Interviewer: What surface does this binder cover?

Designer: A patch of loops around a short strand, with a little helix, on an RNA-binding protein from Pseudomonadota. The binder is a nanobody. Nothing here is measured: all structures and effects on binding are a model's predictions.

Interviewer: The target sequence is: MKRKFLALSIVAPSGQRIAQGMKTLEVRSWHPEQLPLKDLLLVENKNFLNHDADEEQGVAVALVDVESVHVWQRNEVEAACASYWAEGYFAWQLSNVRPIKNRVEVPAKRKIYLIEMDHA

The starting nanobody is: QLQLVETGGGLVKPGGSLRLSCVVSGFTISDYTMAWVRQAPGKELEWVSDIYPDTGYAYYADSVKGRFTISTDNAKNTLYLQMSSLKPEDTAVYYCARRGESVDDMRDYWGQGTQVTVSS

Folding the sequences together gives this model.
């Protein structure tokens, strides 16, 4: 039974870090237009996607909720699993992390995109 | 093969000026936000400046505002940092970096660094 999900790609190993609870903030130079986001599918891929048409196969690693967004703060470097702080980024507060146990291959694309996936 | 090579560091007296250069091969700098990051002895990495490719706008850490200017020469695929009114606190290794939309990969595209020493 296929279902529709909003999805976000994330380069390895950051998807695993979220699934394991190590990374509690997703930090991007952009943010969702509407919040909260429920049941956002995290798709982990190998290569950072640089151009709008870039796509590669990824693996669905977790479902998360994005509760809120705030401007990324200097004291949040560890929570984001980042190397340093810089201006110009938004921190996405993640919650309700639900790891996906079965290996499910799905496309990784830029930004937030729609995907259909069999979910058991 | 991606390479970023910083040059232009050296020893300078307080109040002096230096211009750092970062020559890039393997990607086109005008497609990405480019940054300078520094690490003083015994200290954590500190973001210094960004320049955005679509607007040409530059952003600076408070500690360097009004004294440093980031710029590019896209024809030469080169990033610059003009430093003036240098202070002993500016002593650091300066790195040229390619910034992504996500902070998870901040270290993926860094140079070897160039040493700047501000001393009497």
């Amino acid at each position: 039974m296929k279902r529709k999900f909003l999805a976000l790609s994330i380069v390895a190993p950051s998807g695993q870090r979220i699934a394991q609870g190590m990374k509690t903030l997703e930090v991007r130079s952009w943010h969702p237009e509407q919040l909260p986001l429920k049941d956002l599918l995290l798709v982990e891929n190998k290569n950072f996607l640089n151009h709008d048409a870039d796509e590669e196969q990824g693996v669905a690693v977790a479902l998360v909720d994005v509760e809120s967004v705030h401007v990324w703060q200097r004291n949040e470097v560890e929570a984001a699993c980042a190397s340093y702080w810089a201006e110009g980024y938004f921190a996405w507060q993640l919650s309700n992390v639900r790891p996906i146990k079965n290996r499910v291959e799905v496309p990784a694309k830029r930004k937030i995109y729609l995907i259909e996936m069999d979910h058991a | 093969q991606l390479q970023l090579v910083e040059t232009g560091g050296g020893l300078v007296k307080p109040g002096g000026s230096l211009r750092l250069s970062c020559v890039v091969s393997g990607f086109t700098i005008s497609d990405y936000t480019m940054a300078w990051v520094r690490q003083a002895p015994g200290k954590e990495l500190e973001w210094v400046s960004d320049i955005y490719p679509d607007t040409g706008y530059a952003y600076y850490a408070d500690s360097v505002k009004g004294r440093f200017t980031i710029s590019t020469d896209n024809a030469k695929n080169t990033l610059y940092l003009q430093m003036s009114s240098l202070k002993p606190e500016d002593t650091a290794v300066y790195y040229c970096a390619r910034r992504g939309e996500s902070v998870d990969d901040m270290r993926d595209y860094w140079g070897q660094g160039t040493q700047v020493t501000v001393s009497s």

How does it sit?

Designer: Numbering each chain sequentially, CDR3 pairs its backbone with target V27 and S29, while framework residues gather around target Y84. Each round is compared with the parent, the best design so far.

Interviewer: Would a variant with D31N and Y32M, in CDR1, outcompete the parent?

Designer: Binder D31 has no stable contact, and Y32 grazes target H51. No, it is predicted to lose. N31 stays free, M32 brushes target N50, and framework L45 leaves target Y84, which may explain the cost.

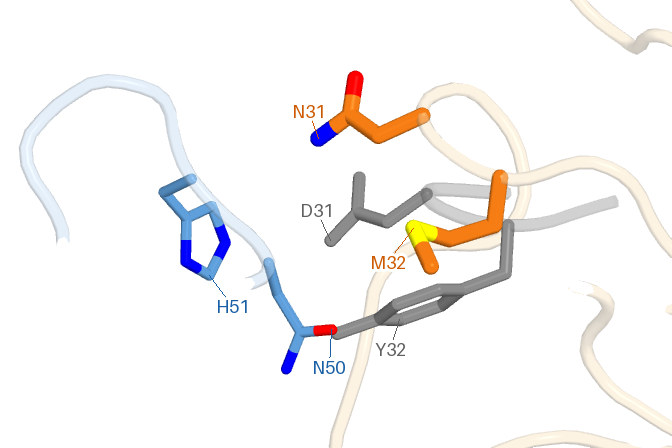
Y32M and D31N near target N50 and H51, with old side chains gray, new ones orange and target residues blue. Dashes in these pictures mark polar contacts in a single prediction; some don't hold up in repeat predictions, and the text doesn't count them.

Interviewer: Do Y32L and the CDR3 edit E101M improve complementarity?

Designer: Y32 is peripheral, but E101 pairs backbones with target S29, hydrogen-bonds and packs with W30, and salt-bridges R110. No, predicted binding worsens greatly. No reliable pose emerges; losing the charge facing R110 is a plausible cause, though the edits aren't separated.

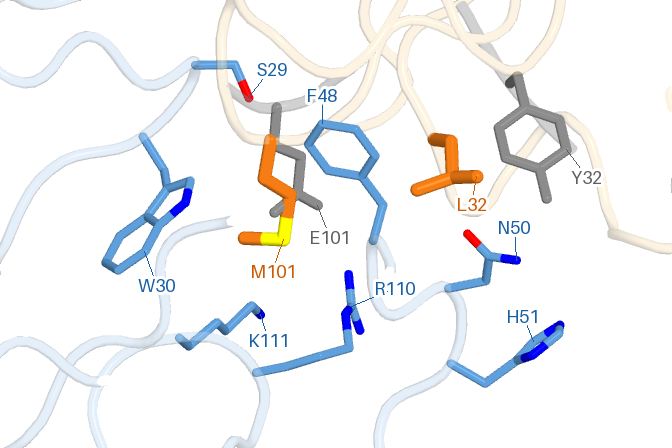
E101M and Y32L with target S29, W30, H51 and R110.

Interviewer: Would I regret ordering V103Y with D105E, both in CDR3?

Designer: V103 pairs backbones with target V27 and nestles among W72, A82 and Y89; binder D105 skims target V11 and F48. Probably; predicted binding gets worse. The pose becomes uncertain, perhaps because tyrosine overfills that hydrophobic pocket.

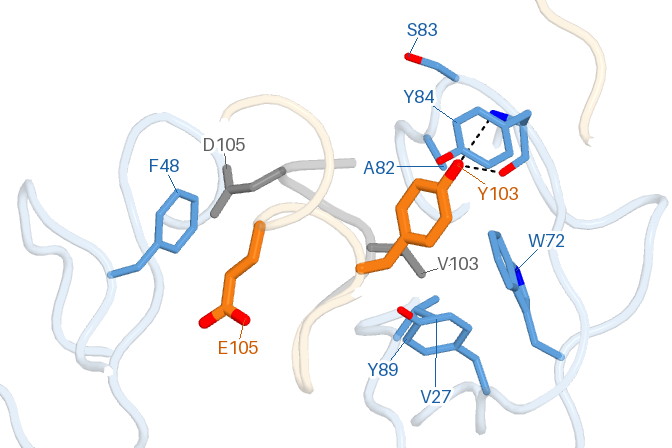
V103Y and D105E with target V27, F48, W72 and Y89.

Interviewer: Does binding rise after D104Y and R107S in CDR3?

Designer: D104 hydrogen-bonds to target S14, near the like-charged E26, and binder R107 bonds to and rests against target S83. No, it is predicted to fall. Y104 lies against target I10, S14 and F48, but S107 holds nothing, and packing against target A82 and Y84 thins. The ring apparently cannot repay those losses.

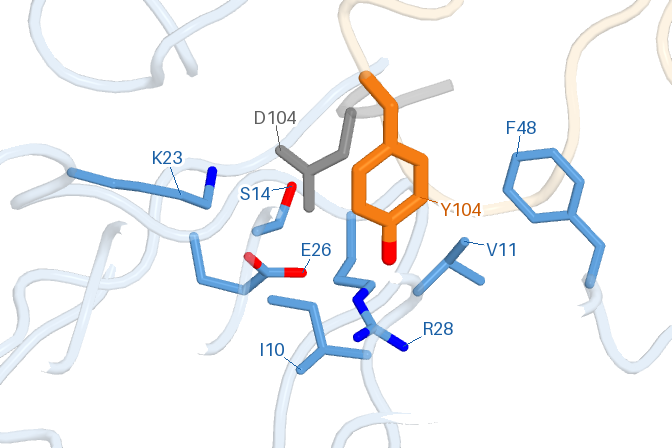
D104Y with target I10, S14, E26 and F48.

Interviewer: Would Y32D with R107Q beat the parent?

Designer: Those replace the light touch on target H51 and the hold on S83. Plausibly not; they look evenly matched in the prediction. D32 is free, Q107 hydrogen-bonds to the backbone of target C81, and binder R98 meets target F48, so gains may offset losses. The parent stays.

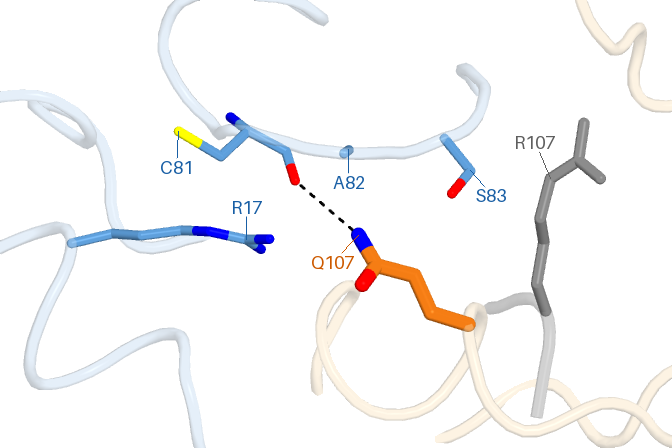
R107Q with target C81, A82 and S83.

Interviewer: Do G100P and E101D in CDR3 improve the fit?

Designer: G100's backbone bonds to target Y89, and E101 holds target S29, W30 and R110. Yes, predicted binding improves, and both edits carry forward. P100 keeps its bond. D101 keeps the backbone pairing and salt bridge, trading W30 for another bond to S29, while binder D104 reaches target I10. Proline may stiffen the loop, and the shorter acid may suit the spacing.

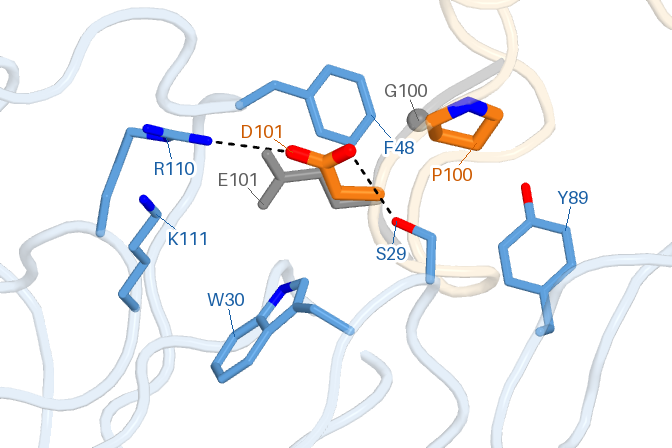
E101D and G100P with target S29, W30, Y89 and R110.

Interviewer: Would I regret P53G in CDR2 with R99L in CDR3?

Designer: P53 has no lasting contact; R99 hydrogen-bonds to target Y89 and the backbone of E87 and G88. Probably; predicted binding gets much worse. The binder shifts, L99 rests on target S29 and G88, and framework V37 and L45 leave target Y84. Lost hydrogen bonds or a floppier CDR2 could be responsible.

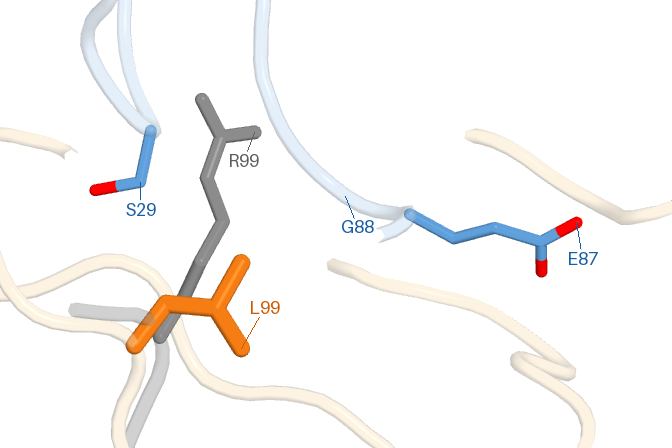
R99L with target S29, E87 and G88, the old binder laid onto the new pose.

Interviewer: Does binding rise after D31I in CDR1 and D54E in CDR2?

Designer: Neither aspartate has a steady partner. Yes, it is predicted to rise, and both edits stay. The pose shifts: I31 packs against target D52 and bonds through its backbone to R110, while E54 salt-bridges target K111. Binder T28 and Y32 also bond to D52. This new grip seems to outweigh the framework packing lost at target Y84 and A86.

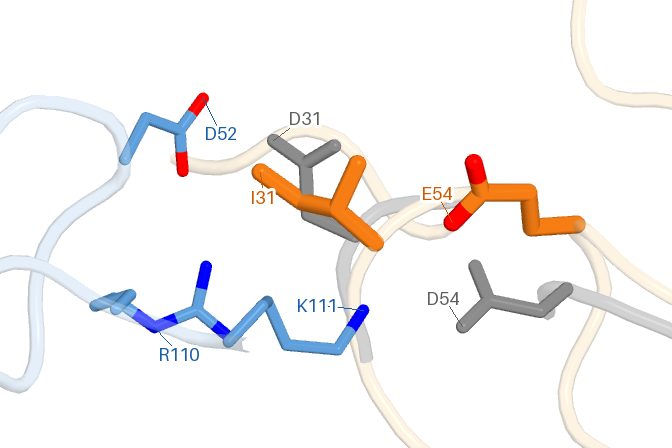
D31I and D54E with target D52, R110 and K111, the old binder laid onto the new pose.

Interviewer: Would R99L with V103I outcompete this parent?

Designer: R99 now bonds only to the backbone of target E87, and V103 sits among target V27, W72, Y84 and Y89. Yes, it is predicted to win, becoming the parent. L99 rests on target S29, I103 keeps valine's contacts, and binder Y59 bonds to target H31. Isoleucine may fill the pocket better. R99L was in a losing pair earlier, but both its partner and the pose differ here, so its own effect is unclear.

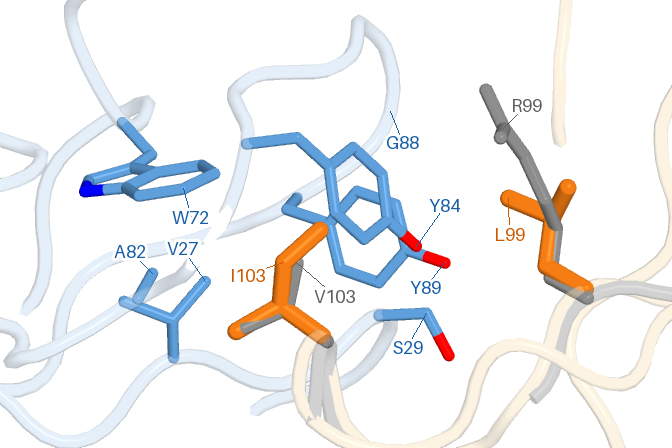
V103I and R99L with target V27, S29, W72, Y84 and Y89.

Interviewer: Do I31D and the CDR2 edit Y52V improve complementarity?

Designer: I31 touches target D52, R110 and K111; binder Y52 leans on target W30. No, predicted binding worsens sharply. Neither replacement holds a contact, the pose moves, and binder T28 and Y32 release target D52. An acid at 31 may repel D52, and valine is probably too short to reach W30.

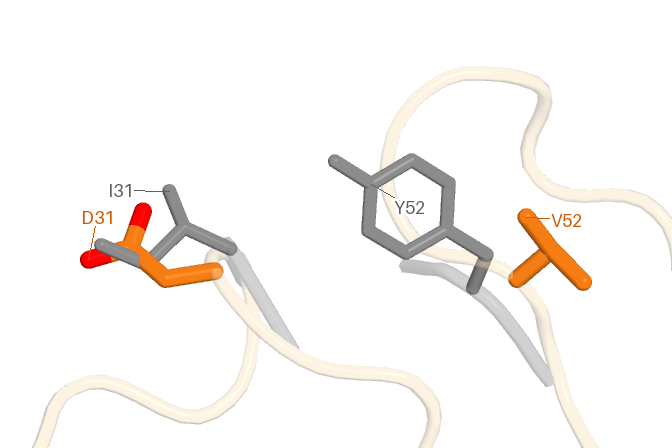
I31D and Y52V, the old binder laid onto the new pose, with no target residue near enough to draw.

Interviewer: Would I regret Y59W in CDR2 with D105I?

Designer: Y59 hydrogen-bonds to target H31 and touches F90; D105 bonds to target N50 and touches F48. Probably; expected binding gets far worse. Both replacements keep the packing but lose the hydrogen bond, and T28's backbone releases target D52. Extra hydrophobic bulk seems a poor substitute here.

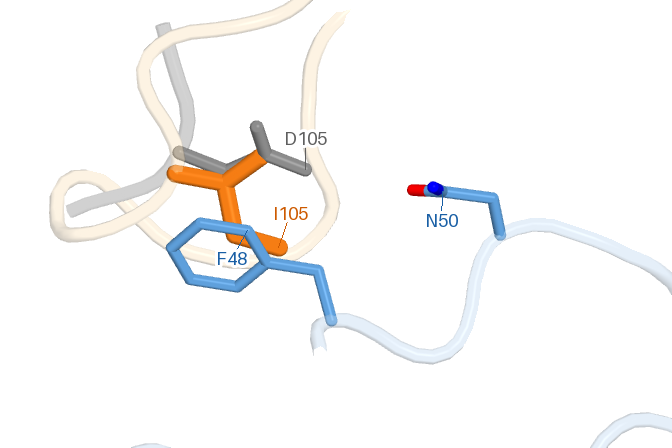
D105I with target F48 and N50.

Interviewer: Does binding rise after Y52F and L99I?

Designer: Y52 rests on target W30, and L99 on target S29. No, it falls in the prediction. Yet F52 touches target S29, W30, H31 and F90, and I99 touches target S29 and Y89. The contacts don't explain this loss.

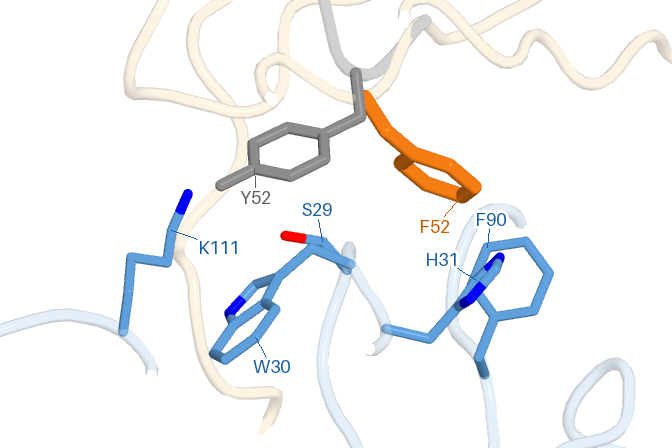
Y52F with target S29, W30, H31 and F90.

Interviewer: Would F27M in CDR1 with R98W in CDR3 beat the parent?

Designer: Binder F27 grazes target D52, and R98 bonds to the backbone of target N50. No, it is predicted to lose heavily. M27 is free, and W98 lies against target F48 and N50. The binder shifts, regaining framework packing on target Y84 while T28 and I31 leave target D52. The bulky ring may pry CDR1 away.

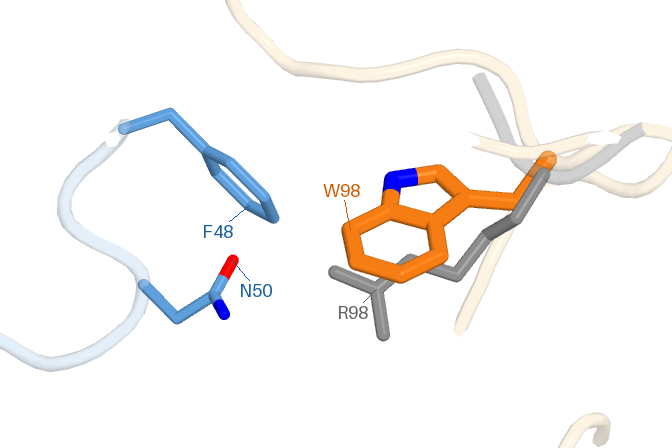
R98W with target F48 and N50, the old binder laid onto the new pose.

Interviewer: Do Y57R in CDR2 and P100G improve the fit?

Designer: Y57 packs against target H31, and P100's backbone now bonds to target S29. No, predicted binding worsens greatly, with no dependable pose to inspect. Glycine may loosen CDR3, but the starting design tolerates it, so losing the aromatic contact could matter too.

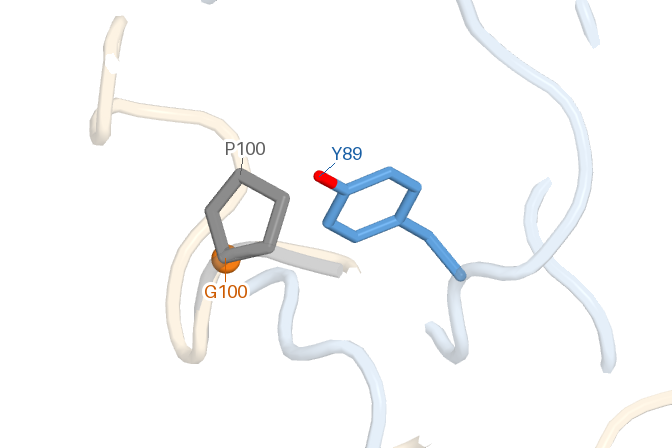
P100G with target Y89.

Interviewer: Would I regret T28L and T33S in CDR1?

Designer: T28 bonds to target D52 through backbone and side chain; T33 bonds to both backbone and side chain of target S29. Probably; modelled binding gets much worse. L28 makes no stable contact, S33 keeps its packing but bonds only to S29's backbone, and binder Y32 and Y59 lose bonds too. Leucine lacks a hydroxyl for D52, which likely contributes.

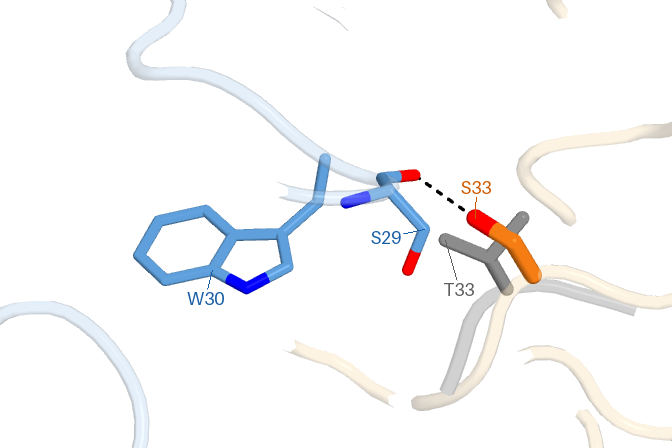
T33S with target S29 and W30.

Interviewer: Does binding rise after Y57T and D105W?

Designer: Y57 covers target H31, and D105 meets target F48 and N50. No, it is predicted to fall steeply. T57 loses contact, and W105 keeps only F48. Binder Y109 picks up N50, but T28, T33 and Y52 each lose a contact, suggesting that the size changes unsettle neighbouring loops.

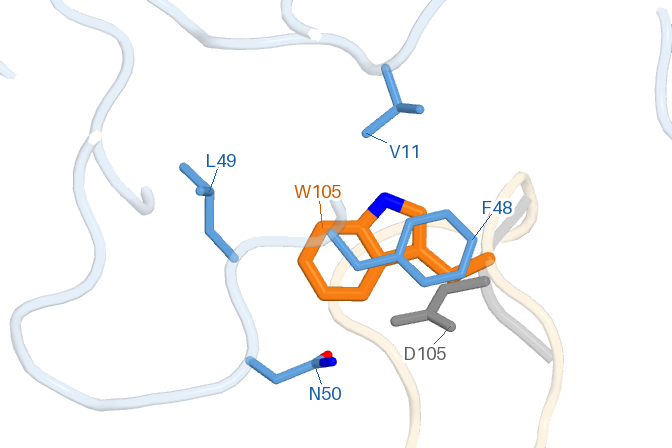
D105W with target V11, F48, L49 and N50.

Interviewer: Would M106P with D108V, in CDR3, outcompete the parent?

Designer: M106 lies against target Y84, and D108 has no steady partner. Yes, it is predicted to win, and both edits are kept. P106 only brushes target F48 and Y84, and V108 stays free. Binder Y59 and D105 lose their hydrogen bonds, and E54 nears the like-charged target E33. These contacts don't account for the gain; proline may favor the bound loop shape.

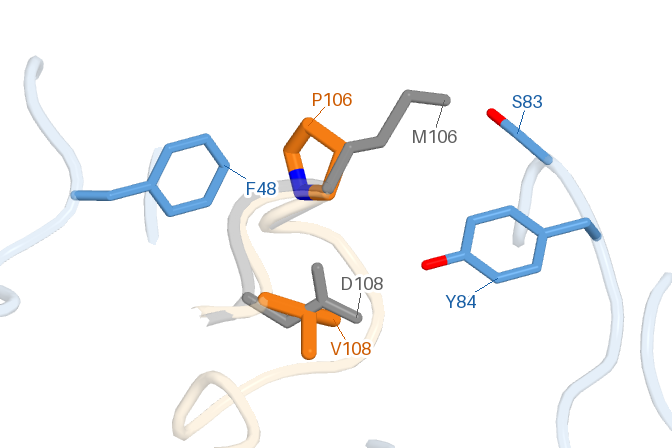
M106P and D108V with target F48, S83 and Y84.

Interviewer: Which design is best overall?

Designer: That one, carrying D31I, D54E, R99L, G100P, E101D, V103I, M106P and D108V. It is predicted to bind far better than the start, with a confidently modelled interface.

Its sequence is: QLQLVETGGGLVKPGGSLRLSCVVSGFTISIYTMAWVRQAPGKELEWVSDIYPETGYAYYADSVKGRFTISTDNAKNTLYLQMSSLKPEDTAVYYCARLPDSIDDPRVYWGQGTQVTVSS

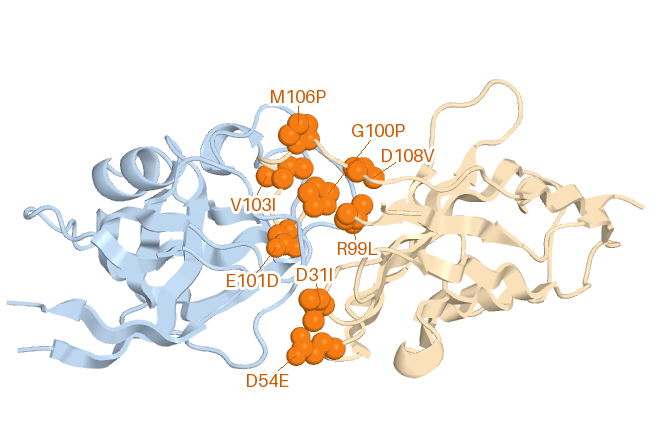
The final complex, with the target pale blue, the binder pale orange and side chains that differ from the start as orange spheres.

Interviewer: What does this target want from a binder?

Designer: The edits come in pairs, so individual preferences are inferences. The predictions favor a CDR3 that pairs backbones with target V27 and S29, perhaps braced by prolines at 100 and 106. They favor an acid at binder 101, facing target R110 and K111, and a branched aliphatic side chain at binder 103, among target W72, Y84 and Y89.

In CDR1, they favor threonines at 28 and 33, offering hydroxyls to target D52 and S29, with isoleucine at 31 and tyrosine at 32 also against D52. In CDR2, tyrosines at 52 and 57 cover target W30 and H31.

They disfavor pairs that put bulky aromatics at binder 98 or 103 to 105, remove the charge at 101, or shrink those CDR2 tyrosines. Once CDR1 grips target D52, every variant that loosens that grip is predicted to bind far worse, even when it gains packing elsewhere.